# Side-chain replacements in a minibinder against gamma-glutamylaminecyclotransferase

The target is gamma-glutamylaminecyclotransferase from Percomorphaceae.

Target sequence: MARVLFYGTLKKGQPNYHHVLNRNNGNAEFLATAITIQRYPLVIATKDNIPFLLNLPGQGQRVHGELYQVDEKMLKYLDIFESVPNLYQRTVEEVEITEWAGKEEEKPPGRTIDAFVYSTTAYQPSWLSLPTYKSYDSYGDHGLTYVCEED

Starting binder sequence: QEEDFEISEEQEESLYEMLRHNIKAAKDKFGEDRKEAAFKIVKFFLEYLKDYETEETEKLYKELKKEMKKGNPSKKKLKRLLVKILAKVF

Modelled complex:
Amino acid sequence: MARVLFYGTLKKGQPNYHHVLNRNNGNAEFLATAITIQRYPLVIATKDNIPFLLNLPGQGQRVHGELYQVDEKMLKYLDIFESVPNLYQRTVEEVEITEWAGKEEEKPPGRTIDAFVYSTTAYQPSWLSLPTYKSYDSYGDHGLTYVCEED
Amino acid sequence: QEEDFEISEEQEESLYEMLRHNIKAAKDKFGEDRKEAAFKIVKFFLEYLKDYETEETEKLYKELKKEMKKGNPSKKKLKRLLVKILAKVF
Repeated sequence: MARVLFYGTLKKGQPNYHHVLNRNNGNAEFLATAITIQRYPLVIATKDNIPFLLNLPGQGQRVHGELYQVDEKMLKYLDIFESVPNLYQRTVEEVEITEWAGKEEEKPPGRTIDAFVYSTTAYQPSWLSLPTYKSYDSYGDHGLTYVCEED
Repeated sequence: QEEDFEISEEQEESLYEMLRHNIKAAKDKFGEDRKEAAFKIVKFFLEYLKDYETEETEKLYKELKKEMKKGNPSKKKLKRLLVKILAKVF
């Protein structure tokens, strides 16, 4: 079992959440809401309004997300979904639990826990001038709704 | 041909959406047209999936590689074949 923080389109209520719920992709259990200890730029970039977490520690803001426990099958699916290592990389990050929702016997003794986070080092320099966010919402006031293009 | 693989409609839709996500991101990130992005993503996944090739999926891998070598590969066929391989891996 592994812990993963979702900060983007995979979060509950966001456009790709159904991938997390699909049992054919593996199992995922919601554990908590959490915030990264380290600051990272979370930007919405490109004409398709894709959220990117830039692997630039110390820049941007502490990023809000949803913490899940996933099995090995789901972790492999997520790596494929995020196109690791072509588009994103998976790193271990310390996150601060804001509200625990898992089983009480599984609650960590401290306020922080290690989790996998997907980020990118392959970003355009112009993205560094974009607004950063604490929390991503495709339908938020910024008006940059995630584009789900059909083929 | 593909009679050995049964996938649910939900799984198939999920995998196509995952591919669409990857192709879109590659197109946007690398500035390529949609065909070039699709080809790059299929090529990337084929390299990743080499470690998961089995005798059961051998025909699908061969067919995908054959389509990729064509002068004008069909994006729909590439995506369909890749989805079937991905469904078997999971």

All structures and binding outcomes described here are computed rather than measured.

## Helix 1 with helix 2 and the C terminus

The N22L+F90E variant is predicted to bind the target less tightly than the starting design, which remains the reference. It exchanges an amide in helix 1 for a hydrocarbon and the terminal aromatic ring for an acid. Neither design can be placed reliably on the target, so contacts cannot explain the result.

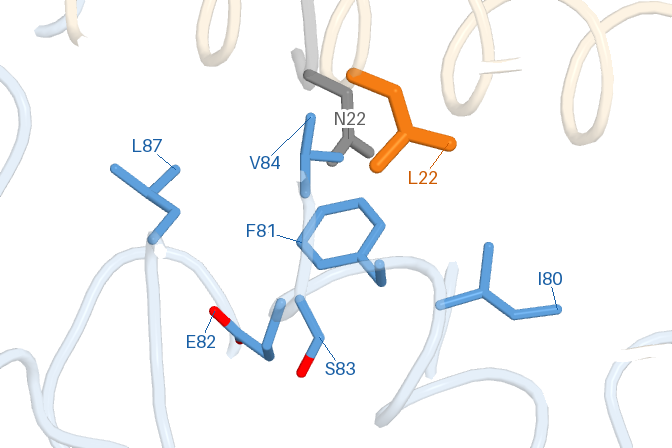
Binder N22L is shown near target I80, F81, S83 and L87, with the old side chain gray, the new one orange and target residues blue. Throughout, dashed lines are the polar contacts of just the one model drawn; the discussion ignores those that don't recur across predictions.

Carrying D28M, the binder improves in predicted binding and becomes the reference. It now adopts a well-defined position, with M28 of helix 1 resting against target T46, D48, F52 and W127 and its backbone hydrogen-bonding to target Q124. An uncharged side chain plausibly suits this partly aromatic patch better than aspartate, which could also be repelled by target D48.

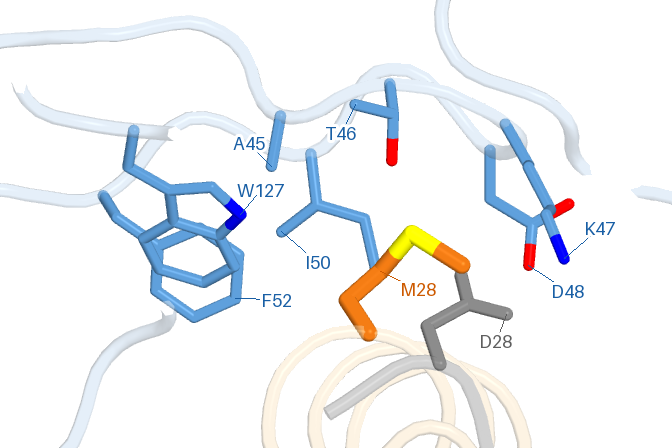
Binder D28M is shown with target T46, D48, F52 and W127.

By prediction, K24E+F44Y is probably a worse binder than the reference and is dropped. In the reference, binder K24 lies against target D48, I50 and C148 and hydrogen-bonds to the target V147 backbone, while F44 in helix 2 meets target N86. The variant has no dependable placement. Reversing a charge beside target D48 is a likely cause, although the added hydroxyl at binder position 44 may contribute.

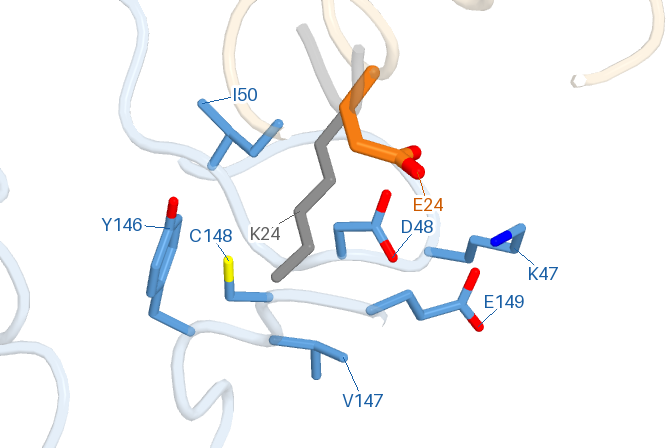
Binder K24E is shown with target D48, I50, V147 and C148.

The modelled complex with E17D+R20Q is about as tight as that of the reference, which is retained. The shorter binder D17 keeps the hydrogen bond to target H18 but loses the packing against it. Binder Q20 touches target E149, whereas arginine touched target E150 and hydrogen-bonded to the target C148 backbone. This polar stretch of helix 1 appears to tolerate some exchange of contacts.

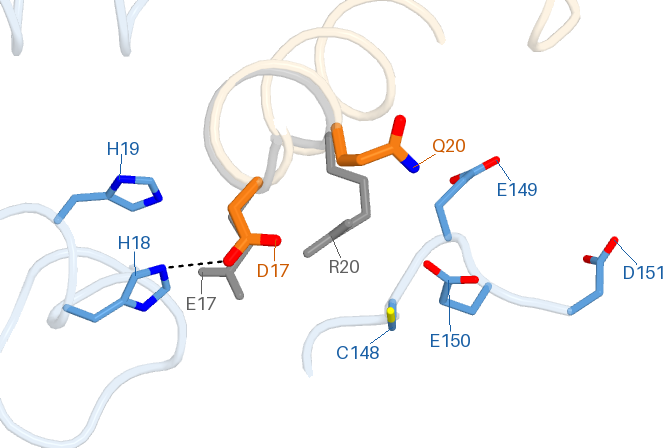
Binder E17D+R20Q is shown with target H18, C148, E149 and E150.

## The surface around target Y77 and I80

With M18Q, predicted binding is severely impaired, and the reference keeps its methionine. Binder M18, in helix 1, nestles against target Y77, I80 and F81, whereas the glutamine variant cannot be positioned with confidence. The two side chains are similar in size, so the loss probably reflects the cost of pressing a polar amide against a hydrophobic patch.

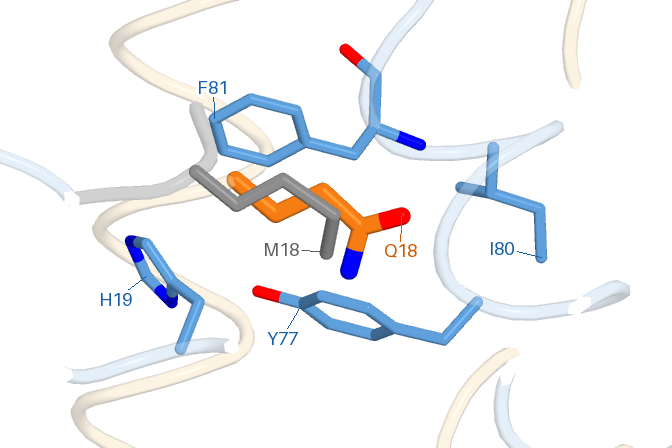
Binder M18Q is shown with target H19, Y77, I80 and F81.

L86Y+F90M is computed to be a roughly neutral change and is not adopted. In helix 4, binder Y86 preserves leucine's contact with target I80 and also reaches target Y77. Binder M90 still touches target K76 and I80 but gives up the contacts of F90 with target K73 and Y77. Hydrogen bonds from binder R20 to target C148 and from binder N22 to target S83 also disappear. The retained hydrophobic cover over target I80 may explain the tolerance.

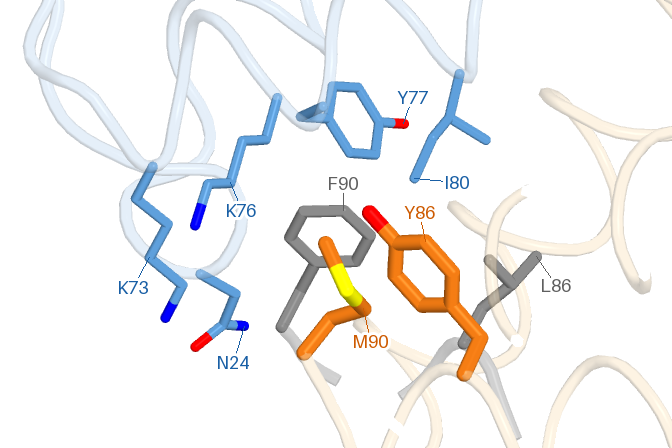
Binder L86Y+F90M is shown with target K73, K76, Y77 and I80.

## The target F52 patch and outlying binder positions

The A25V+M28A variant is predicted to bind far more tightly than the reference and takes its place. Binder A25 touched only target F52, while valine extends to target L87 and Y88. Binder A28 keeps target T46, F52 and W127 but loses methionine's contacts with target D48 and Q124. Elsewhere, binder K29 gains a hydrogen bond to the target A122 backbone, while binder R20 loses a hydrogen bond and binder K27 a salt bridge. Shifting hydrophobic bulk along helix 1 may improve the fit, but neither replacement can be credited alone.

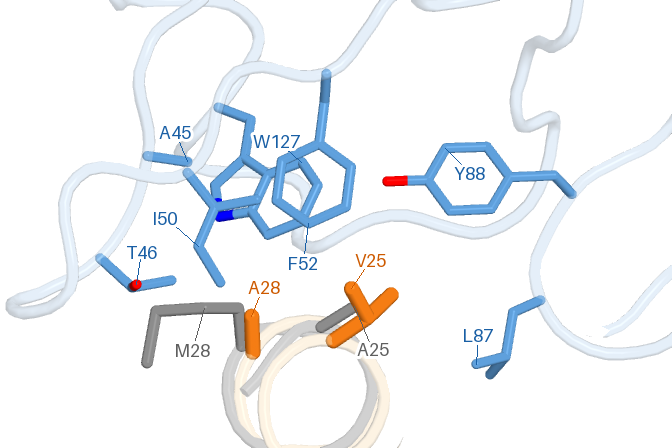
Binder A25V+M28A is shown with target T46, F52, L87, Y88 and W127.

Carrying F44K+F90Q, the binder is greatly impaired in predicted binding, and the reference stands. Binder F44 had rested on target N86, and binder F90 on target K76, Y77 and I80. With both rings exchanged for polar side chains, no reliable arrangement emerges. Lost nonpolar packing is a reasonable explanation, though each position's share is unknown.

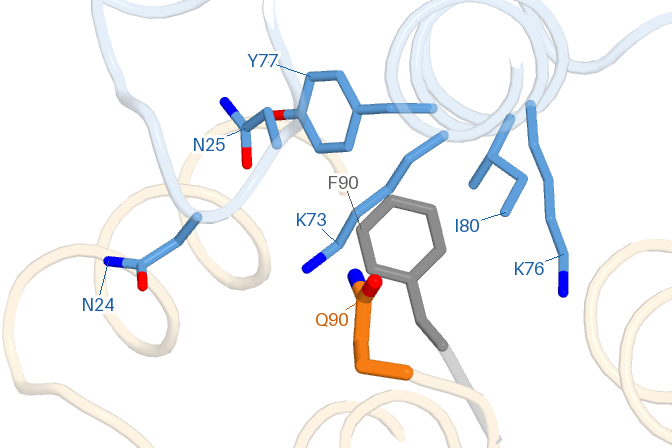
Binder F90Q is shown near target K73, K76, Y77 and I80, with the variant overlaid on the earlier design's pose.

The prediction for E32L is a probably neutral change, and it is not carried forward. Neither side chain at this binder loop position makes lasting contact with the target, so the added hydrophobic surface apparently finds no partner. The hydrogen bond from binder K29 to target A122 is lost without evident cost.

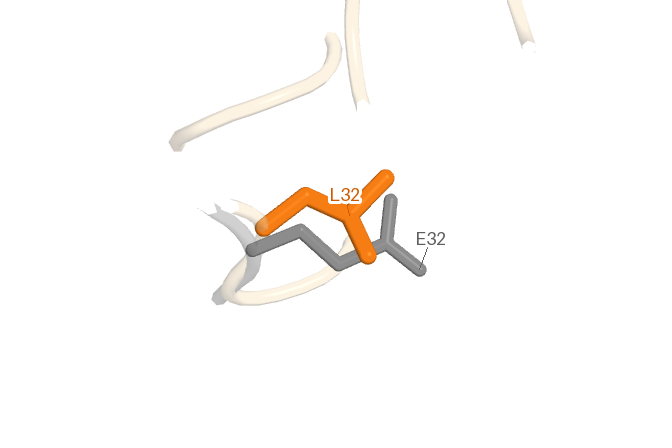
Binder E32L is shown with no target residue near enough to be drawn.

The modelled complex with V25L is about as tight as that of the reference, so valine stays. Leucine keeps target F52, L87 and Y88 and adds target E82. Binder K24 and K27 gain polar contacts, while binder N22 loses its packing on target L87 and binder K29 its bond to target A122. These gains and losses may offset one another.

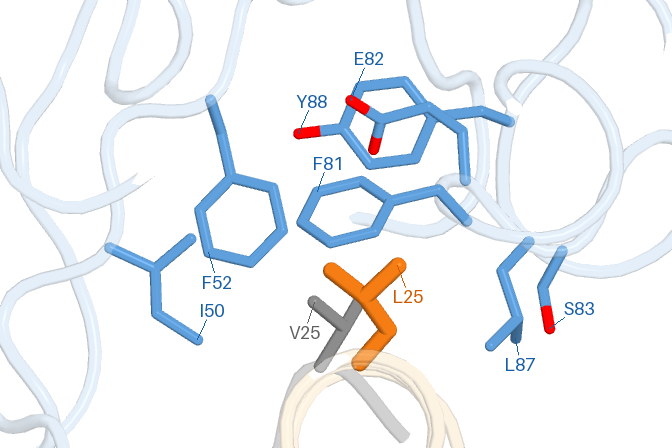
Binder V25L is shown with target F52, E82, L87 and Y88.

With V25M+F30L, predicted binding falls below the reference, and the pair is discarded. Binder M25 meets target I50 and F52 but loses valine's hold on target L87 and Y88. Binder F30, also in helix 1, had lain against target L87, whereas leucine only grazes target Q124. Binder N22 loses target L87 as well. Reduced packing around that leucine may outweigh the new contacts made by binder R20 and K29.

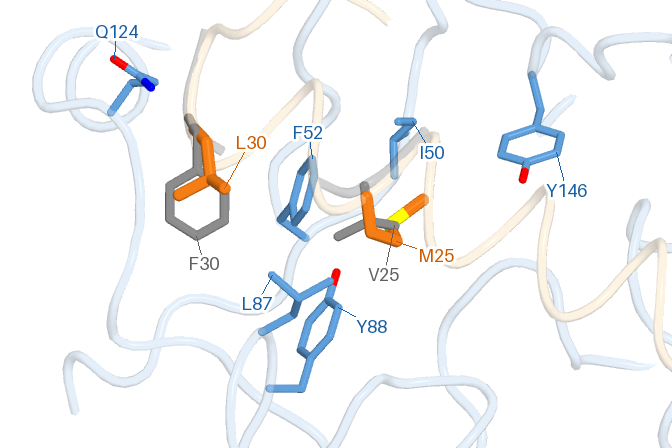
Binder V25M+F30L is shown with target I50, F52, L87, Y88 and Q124.

## Target residues 79 to 87 and the neighboring patches

N22Q+L49F is predicted to be a far better binder and becomes the reference. Binder Q22 keeps asparagine's hydrogen bonds to the backbone of target I80 and F81 and its contact with target L87, loses the bond to target S83, and adds packing against target F81. In a binder loop, F49 reaches target D79 and I80, where leucine had no persistent contact. Binder Q11 gains hydrogen bonds to target N22 and N25, and binder H21 settles against target Y146, although binder K24 and K29 lose some contacts. Greater reach may help at either replaced position, but their effects are not separated.

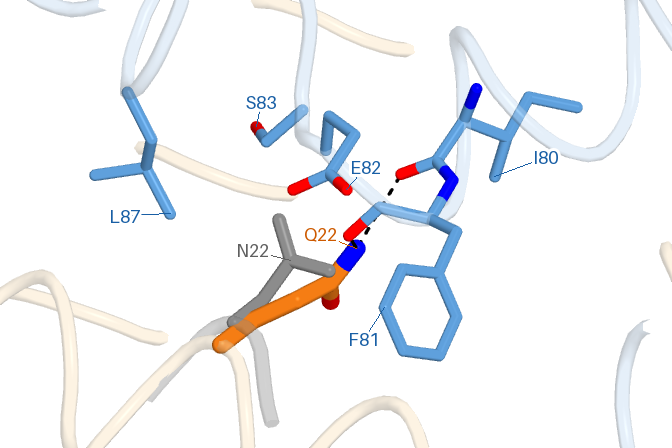
Binder N22Q is shown with target I80, F81, S83 and L87.

The A28K+F45L variant is expected to bind far less tightly than the reference and is set aside. Binder K28 retains target F52 and W127, trades target T46 for A45, and forms a backbone hydrogen bond to target Q124. Binder position 45, in helix 2, only brushes target I80 with either side chain. Binder Q11 loses its contacts with target N22, N24 and N25 while other contacts appear, suggesting that helix 1 shifts. A charge against the aromatic patch could be responsible, as could altered packing within the binder.

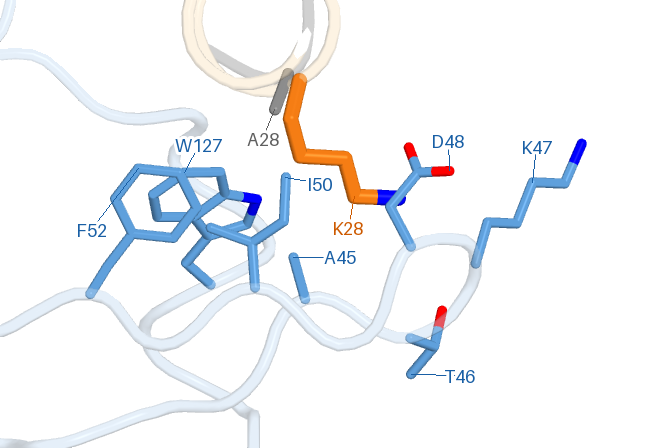
Binder A28K is shown with target A45, T46, F52 and W127.

Carrying Q11R+M18A, the binder is impaired in predicted binding, leaving the reference in place. Binder R11 gives up glutamine's hydrogen bonds to target N22 and N25 and brings a positive charge near target K73. Binder A18 still touches target Y77 and F81 but falls short of target I80. Binder E10 and S14 gain hydrogen bonds, while binder H21 loses its bond to target Y146 and binder Q22 its bond to target F81. Both repulsion and thinner hydrophobic packing may contribute.

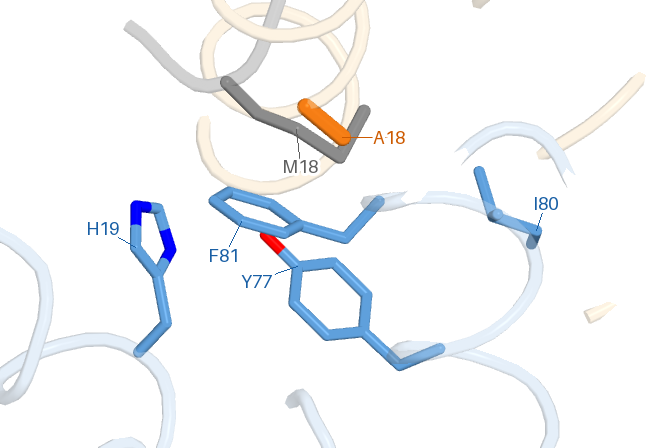
Binder M18A is shown with target H19, Y77, I80 and F81.

L86H is computed to be a far worse binder than the reference and is not kept. Leucine in helix 4 rests on target I80, whereas histidine makes no sustained target contact. Contacts elsewhere rearrange, with binder Y48 gaining target I80 and binder Q22, K29 and F30 losing packing. Because tyrosine is tolerated here in an earlier design alongside F90M, histidine's greater polarity is a likelier cause than the presence of a ring.

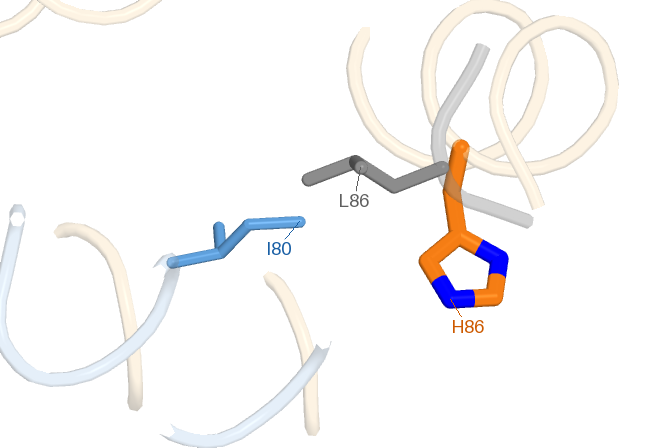
Binder L86H is shown with target I80.

The modelled complex with I41L is about as tight as that of the reference, which is retained. Binder I41, in helix 2, only skims target S83 and N86, and leucine adds similarly faint contact with target L87. Exchanging isomers at this marginal site apparently alters little.

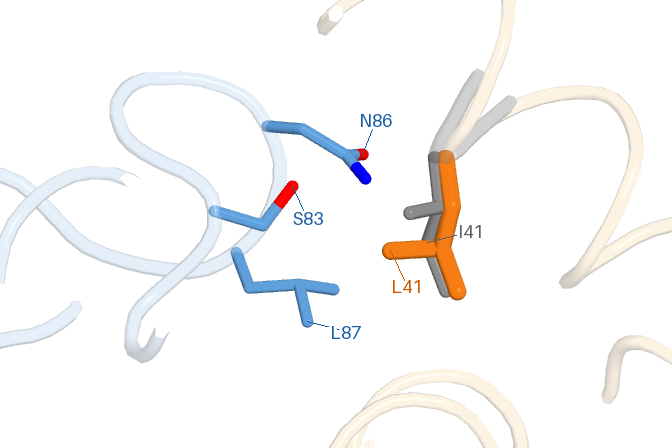
Binder I41L is shown with target S83, N86 and L87.

## The whole interface

The best design carries N22Q+A25V+D28A+L49F relative to the start. It is predicted to bind far better than the starting design, and its interface is modelled with confidence.

Final binder sequence: QEEDFEISEEQEESLYEMLRHQIKVAKAKFGEDRKEAAFKIVKFFLEYFKDYETEETEKLYKELKKEMKKGNPSKKKLKRLLVKILAKVF

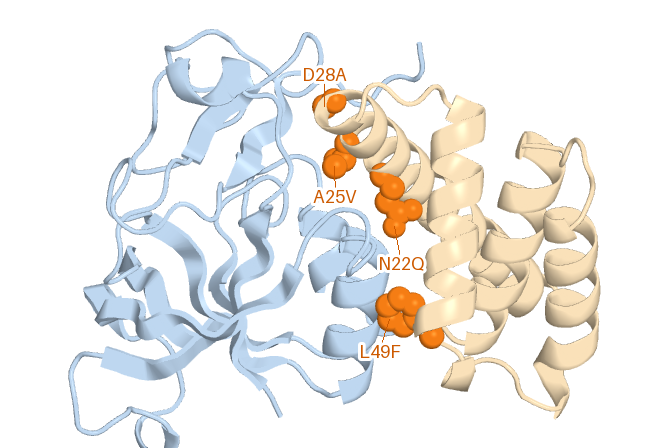
The whole final complex is shown with the target pale blue, the binder pale orange and the side chains that differ from the start as orange spheres.

The predictions favor nonpolar cover over two target patches. Around target Y77, I80 and F81, binder M18 and L86 have the clearest support, since a more polar replacement at either is enough to cause a large predicted loss. Binder F49 and F90 add aromatic packing on the same surface. Around target F52, L87, Y88 and W127, the favored binder has valine or leucine at position 25, an uncharged residue at 28 (alanine in the best design) and phenylalanine at 30.

Polar contacts complete the favored interface. Binder Q22 hydrogen-bonds to the backbone of target I80 and F81, binder Q11 to target N22 and N25, and binder H21 to target Y146. Positive charges at binder K24, K27 and R34 complement the acidic target residues D48, E150 and D151.

The predictions disfavor glutamine at binder position 18, histidine at 86 and aspartate at 28. On the weaker evidence of paired replacements, they also disfavor a positive charge at 11 or 28, an acid at 24, more polar residues at 44 and 90, and changes that strip packing from target I80 or L87.